User: The target is a nitroreductase from Bacteroidales.

Target sequence: MTLIELLKRNRSYRRFDRSVRPSQEIMASWIEGLRYTASARNMQPLKYLLVTDDALCHTLSQSVVWAGYLVEWAGPCENERPTAFVVQLLDTRLASNARFDEGLHLEALGLMAVESGFGACIFLSFDPKRIATMLDLPEHLMPISLVAIGKPIEQVEVRDVDAEANIRYYRDEEGRHYVPKRKREELIYRTIQ

Starting binder: SDEYLAELYTQLFATRREASAIVEQKKAVVNGPDGDSPAGRREAARLQRKIEKLKARALKLQDLIAEVYPARGDPYAGHDVEN

Folding the sequences together gives this model.
């Protein structure tokens, strides 16, 4: 599978086969892969908590906002919820922020999950004190992202749109998820030869 | 504050759950035995107005969370990430 094919398959997935869980070993292999991503000043300030406990996955799934533009959808039902979570933590003893590293790690994590037959959804917003208490985090490890993981059971389709079009994602009556994406011709401002 | 942010999330989750439940109620009315009757159409319309009210409330709560959450410098508060 080419890297571009992995990128195309790396959609935000929000409904999962509840019976399929990534092993702790495969999730640890993804963290091994993250060691080879770029890091600002080579500081490497991010740490990870891997969650496969079913009760914690249930509670975490209830602690995030699923699909903010789908305001009348409360997230996946019990049979479709994620079967693992990855919690991205900032080690505040090492840095006060990791804004550059955060996105690089999250994209790489999604790609490795897809390559392994899973899919992911990234949450950048949640009640950080509730998450820290729930996971018994020490003060120096600040939760900055949550990543839901599981085997996807939904279709997600990219739709090319022009610059003036609405870019909000939506679902059809069958539950298919559509993601408007700007065209390559728009993203390339100019080529200088 | 921490307490205010926690309250906003609590209200948002409750509001979205209620809206989702009303959507399912509307589907049951529309697909039910009296869905095409005048009474069924009136009930579907009533449920739709309730859905719209709850959606407006949820959107407002998401905006309030975004205002409180600026300490991360993240304009995406109240949303997950779309790939």
């Amino acid at each position: 599978m080419t890297l571009i094919e992995l990128l195309k398959r790396n959609r935000s997935y929000r409904r999962f086969d509840r019976s399929v869980r990534p092993s702790q070993e495969i999730m640890a292999s993804w963290i091994e892969g993250l060691r080879y991503t770029a890091s600002a000043r080579n500081m490497q300030p991010l740490k990870y908590l891997l969650v496969t406990d079913d009760a914690l996955c249930h509670t975490l799934s209830q602690s995030v906002v699923w699909a903010g533009y789908l305001v009348e959808w409360a997230g996946p039902c019990e049979n479709e919820r994620p079967t693992a979570f990855v919690v991205q933590l900032l080690d505040t003893r090492l840095a006060s922020n990791a804004r550059f590293d955060e996105g690089l790690h999250l994209e790489a994590l999604g790609l490795m999950a897809v390559e392994s037959g899973f899919g992911a959804c990234i949450f950048l917003s949640f009640d950080p004190k509730r998450i820290a208490t729930m996971l018994d985090l020490p003060e120096h490890l600040m939760p900055i992202s949550l990543v839901a993981i599981g085997k996807p059971i939904e279709q997600v389709e990219v739709r090319d749109v022009d610059a003036e079009a609405n870019i909000r994602y939506y679902r059809d009556e069958e539950g298919r998820h559509y993601v408007p994406k700007r065209k390559r011709e728009e993203l390339i401002y100019r080529t200088i030869q | 504050s921490d307490e205010y942010l926690a309250e906003l999330y609590t209200q948002l989750f409750a509001t979205r759950r209620e809206a989702s439940a009303i959507v399912e109620q509307k589907k049951a009315v529309v697909n039910g035995p009296d869905g095409d009757s005048p009474a069924g159409r009136r009930e579907a319309a009533r449920l739709q107005r309730k859905i719209e009210k709850l959606k407006a409330r949820a959107l407002k709560l998401q905006d309030l969370i975004a205002e409180v959450y600026p300490a991360r410098g993240d304009p995406y508060a109240g949303h997950d990430v779309e790939n």

Advisor: All structures and binding effects here are computed and would need confirming by experiment.

User: Determine whether binding rises after A6L and A19L in the binder's first helix.

Advisor: No, predicted binding stays about flat. L6 rests against target D127, which A6 only grazes, and L19 adds target V71 to its existing contact with E72. Meanwhile, binder R16 leaves V71 and binder Y69 loses its hydrogen bond to target F126, so gains and losses may cancel. The starting design remains the parent sequence.

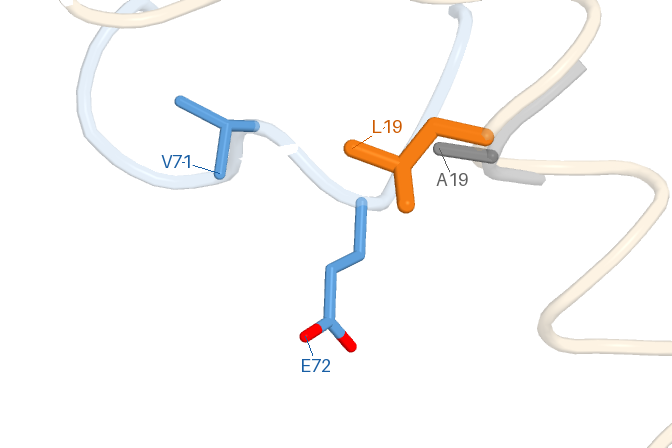
A19L beside target V71 and E72, with the old side chain gray, the new one orange and target residues blue. Dashes in these pictures mark polar contacts in a single prediction; some don't hold up in repeat predictions, and the text doesn't count them.

User: If we make Y9W in the first helix and L59Y in the second, do we lose affinity?

Advisor: No, predicted affinity holds roughly steady. Binder Y9 hydrogen-bonds to target S125 and the F126 backbone. W9 stays on that patch but gives up those bonds and its contact with target V65. Binder Y59 keeps the leucine's contact with target V71 and adds a hydrogen bond to the backbone of target Y69, possibly compensating. Neither swap is kept.

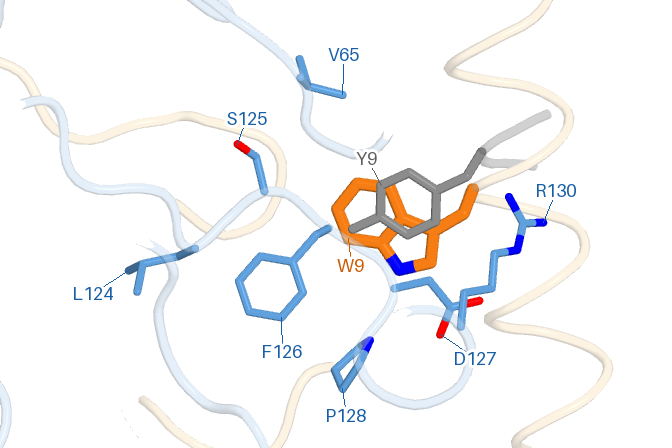
Y9W near target V65, S125, F126 and D127.

User: Do D2Y and R16Y, both in the first helix, undermine what the parent sequence does well?

Advisor: Yes, the prediction is far worse, and no reliable binding arrangement emerges. In the parent, D2 forms a salt bridge with target K129, while R16 hydrogen-bonds to the backbone of target W66, A67, L70 and W73. Tyrosine can reproduce neither the charge pairing nor arginine's spread of hydrogen-bond donors. Either loss could be responsible, and both swaps are dropped.

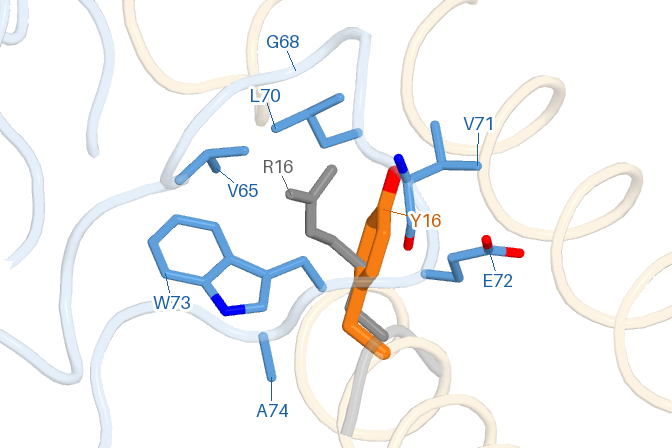
R16Y laid onto the earlier design's pose, near target V65, G68 and L70 through A74.

User: Does binding rise with A19H and L59M in the helices, plus V81F in the tail loop?

Advisor: No, it is predicted to fall sharply, with no trustworthy placement on the target. The parent's A19 and L59 touch target E72 and V71. Its V81 fits against target I122 and L124 while bonding through its backbone to S12 and I122. A phenyl ring might crowd that spot, but this round cannot separate the swaps. The parent stays.

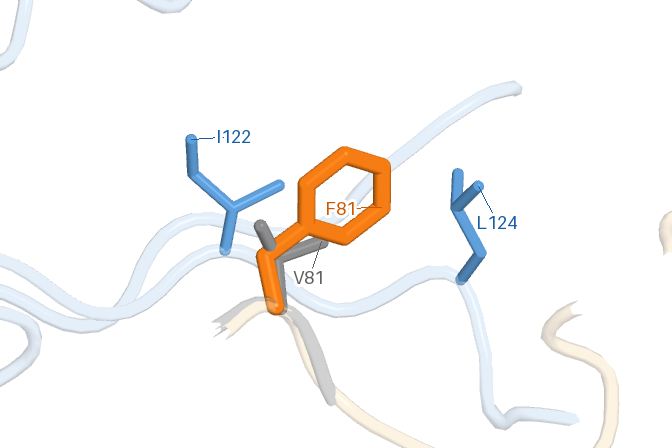
V81F beside target I122 and L124.

User: Do we lose affinity with A19S in the first helix and I65W in the second?

Advisor: Yes, predicted affinity falls. Unlike I65, W65 reaches target S125 and F126, but S19 only brushes the target E72 that alanine rests on. Binder Y69 and G78 also lose hydrogen bonds to target F126 and S125, so the large ring may disturb its neighbors. Both swaps are discarded.

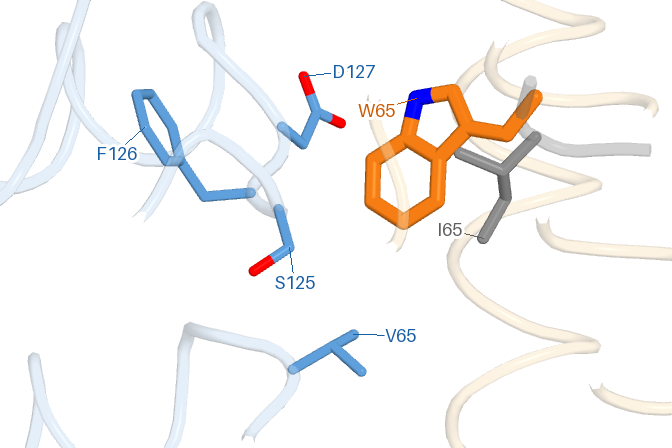
I65W near target V65, S125, F126 and D127.

User: Do the helix swaps Y9R, R16L and Q62A undermine the parent's fit?

Advisor: Yes, the design fares far worse in prediction, and its position on the target is uncertain. The swaps remove Y9's aromatic ring, R16's bonds to the target loop around W66, and Q62's bond to the target G68 backbone. Leucine and alanine side chains cannot hydrogen-bond, which plausibly contributes. None is carried forward.

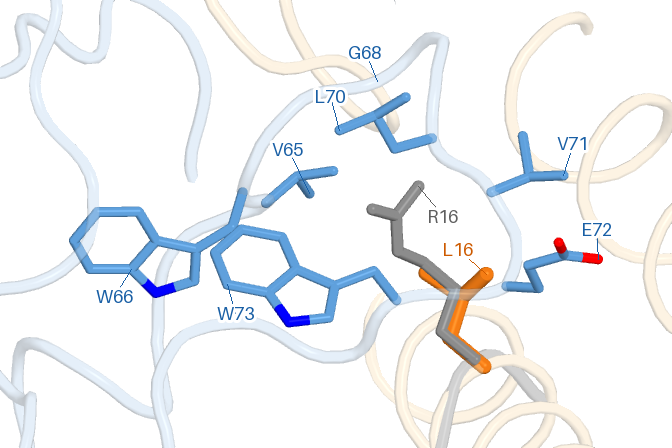
R16L laid onto the earlier design's pose, near target V65, W66, G68 and L70 through W73.

User: Determine whether binding rises after the loop swaps G32A, A77M and H79R.

Advisor: Yes, predicted binding rises greatly. A32 makes no lasting target contact. M77 reaches hydrophobic target F126 and I144, where A77 only skims S125. R79 leaves the histidine's place against target G68 and Y69 and lightly touches L124 and S125. Binder G78 now pairs backbones with target L124, and binder G73 and P75 meet target R99, though binder D80 loses its salt bridge to target R14. A better-seated tail may explain the gain, but no single swap can claim it. This becomes the parent sequence.

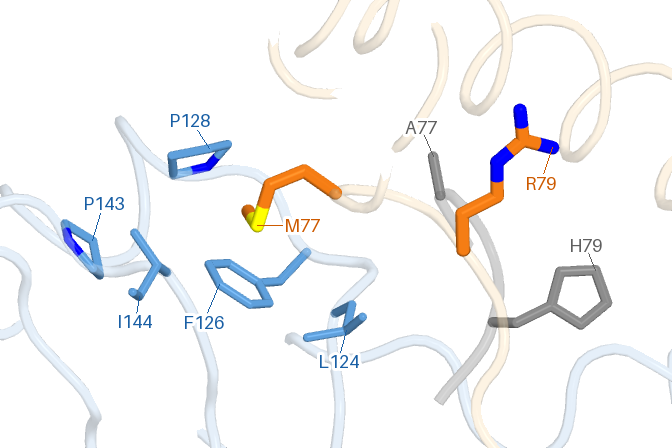
H79R and A77M near target L124, F126, P128 and I144, with the old binder laid onto the new pose.

User: If we make S20K in the first helix and G78D in the tail, do we lose affinity?

Advisor: Yes, predicted affinity drops steeply. The parent's S20 and G78 make backbone hydrogen bonds with target E72 and L124. Both bonds vanish: K20 lies against target A74, and D78 hardly reaches target Y69. Close backbone contact may require small residues here. The parent is unchanged.

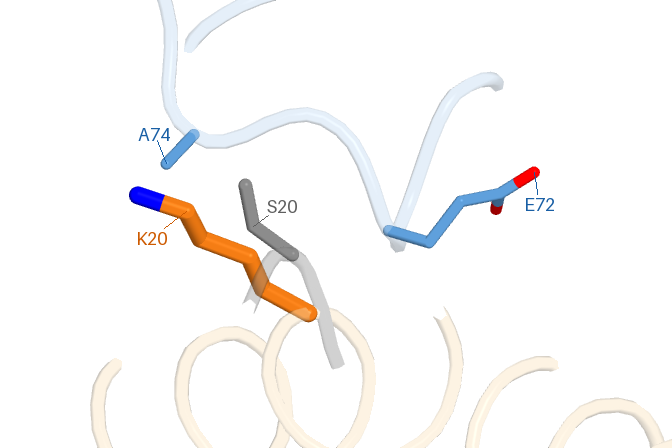
S20K near target E72 and A74.

User: Do K55N in the second helix and R79H in the tail undermine the parent?

Advisor: Yes, the predicted setback is large. N55 trades lysine's salt bridge with target E72 for a hydrogen bond. H79 returns to target G68 and Y69, and binder G73 loses its bond to target R99. Histidine may pull the tail toward its earlier arrangement, although N55 could share the blame. Neither swap stays.

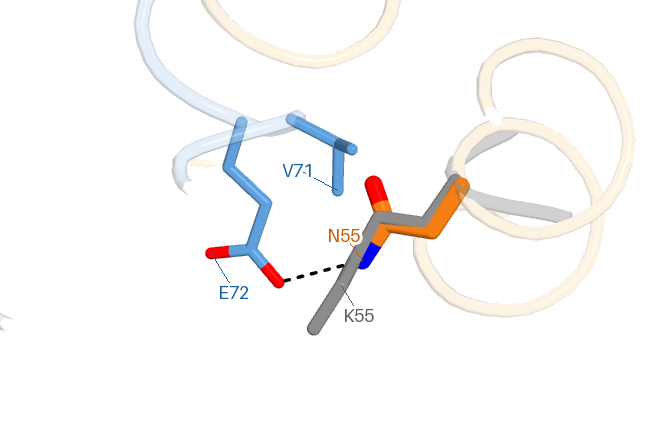
K55N beside target V71 and E72.

User: Does binding rise after L59E and Y69F in the second helix?

Advisor: Yes, it rises in the prediction. E59 touches target V71, as leucine does. Binder F69 lacks the hydroxyl that bonds to the target F126 backbone and instead sits against target P128. An aromatic ring suits proline's nonpolar surface, but the contacts do not establish which swap helps. Both join the parent sequence.

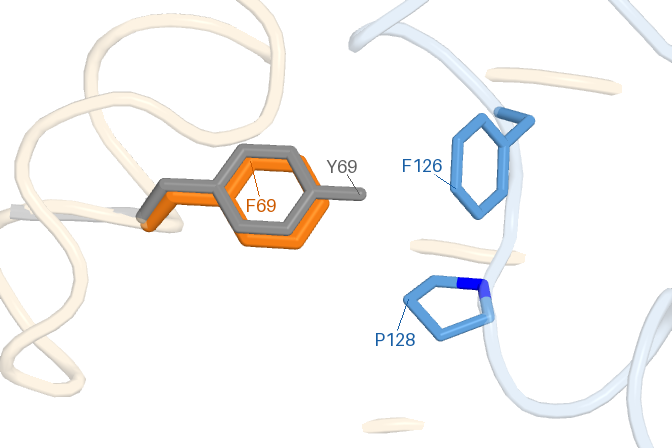
Y69F beside target F126 and P128.

User: Do we lose affinity with A56V and P70A, also in the second helix?

Advisor: No, we gain predicted affinity. Neither position steadily touches the target before or after. Elsewhere, binder M77 picks up target L124 and binder D80 meets target G68, while binder P75 leaves target R99. The effect is presumably indirect, perhaps because replacing proline lets the helix end settle differently. Both swaps are carried forward.

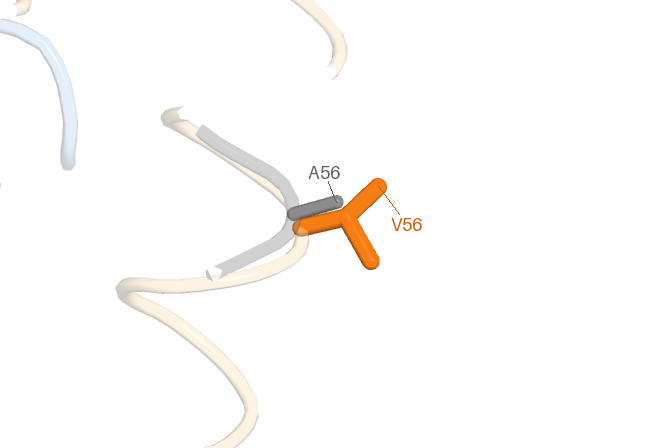
A56V, with no target residue close enough to be drawn.

User: Does combining E59F in the second helix with M77A and R79M in the tail undermine the parent?

Advisor: No, it is predicted to keep pace. F59 touches target Y69 as well as V71, while A77 gives up most of methionine's contact with target L124 and F126. M79 is as loosely engaged as arginine. The ring may offset the loss, but neither M77 nor R79 appears indispensable. The parent stands.

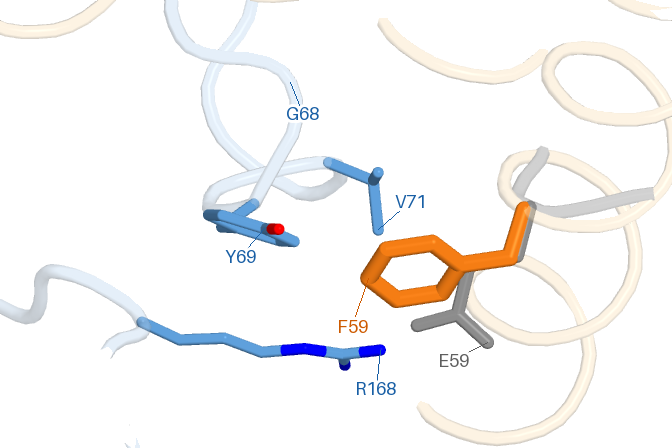
E59F near target G68, Y69, V71 and R168.

User: Determine whether binding rises after K55E and E59R in the second helix.

Advisor: No, the computed result is about level. Both positions keep touching target V71, and E55 stays against target E72 despite their like charges. K55 has no salt bridge in this parent, so side-chain contact may matter more here than charge. These swaps are not adopted.

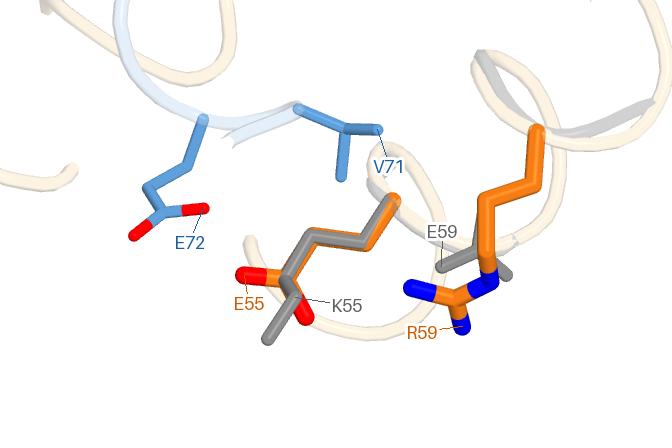
K55E and E59R beside target V71 and E72.

User: If we make Y9S in the first helix and A58S in the second, do we lose affinity?

Advisor: Yes, the predicted loss is large. Binder Y9 covers target V65 and S125 through D127 and hydrogen-bonds there, whereas S9 only grazes D127 and R130. S58 gains some contact with target V71. Since round 2 tolerates W9, the missing ring is the likelier cause. The parent is retained.

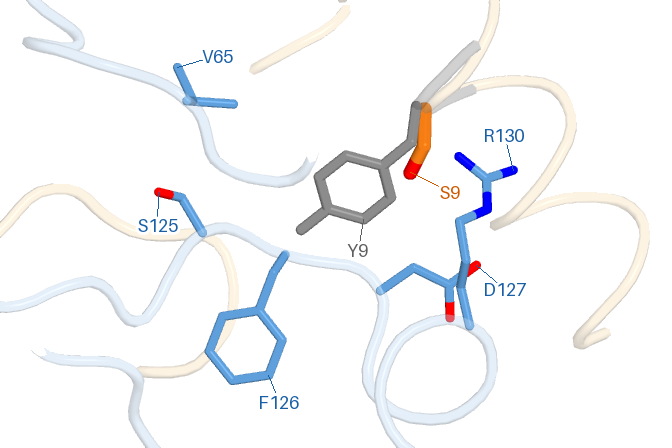
Y9S near target V65, S125, F126, D127 and R130.

User: Do V23A in the first helix and A58K in the second undermine the parent?

Advisor: Yes, predicted binding weakens. A23 still touches target E72. K58 lies against target V71, which alanine only skims, and bonds to the target G68 backbone. However, binder R16 loses its bond to target L70 and its contact with V71, so lysine may intrude on it. Neither swap is kept.

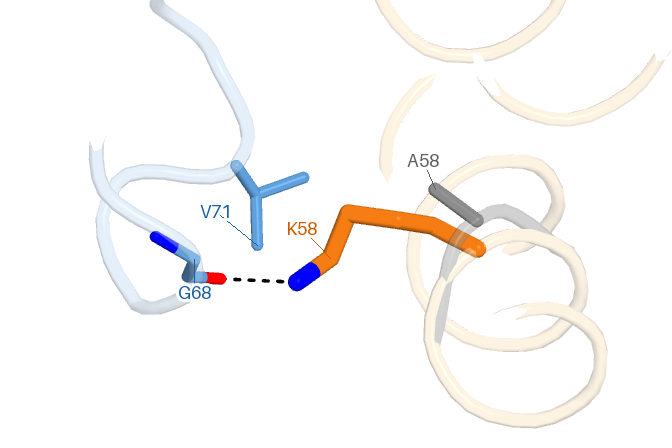
A58K beside target G68 and V71.

User: Which design comes out best, and what does this target want?

Advisor: The best is the round 11 design, carrying G32A, A56V, L59E, Y69F, P70A, A77M and H79R. It is predicted to bind far better than the start, with a confidently modelled interface.

Final binder: SDEYLAELYTQLFATRREASAIVEQKKAVVNAPDGDSPAGRREAARLQRKIEKLKVRAEKLQDLIAEVFAARGDPYMGRDVEN

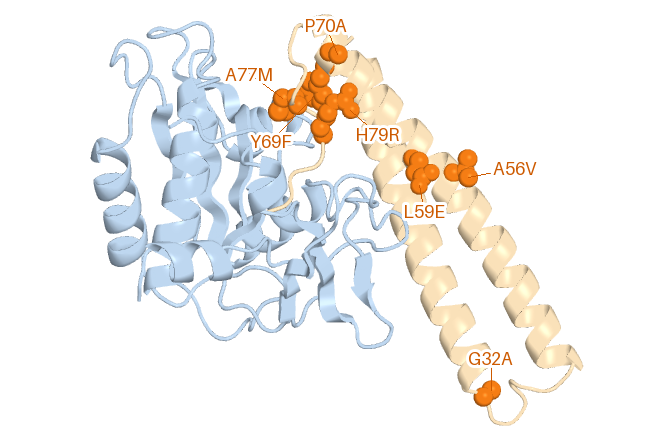
The final complex, with the target pale blue, the binder pale orange and side chains that differ from the start as orange spheres.

The predictions favor an aromatic residue at binder position 9, against target S125 through D127, and arginine at 16 to bond with the backbone of the target's W66 to W73 loop. Binder D2 and Q62 add polar contacts, while L12 and F13 cover target V65. Small residues at binder 20 and 78 appear to preserve backbone pairing.

In the binder's tail, the favored design places M77 and V81 against hydrophobic target L124, D74 and E82 opposite target R99 and R14, and N83 along the target backbone from N10 to S12. Binder F69 rests on target P128, while position 59 accepts varied side chains.

Because the swaps come in groups, the cautions are inferences: avoid replacing binder R16, shrinking Y9, enlarging S20, G78 or V81, restoring H79, or crowding the interface with K58 or W65.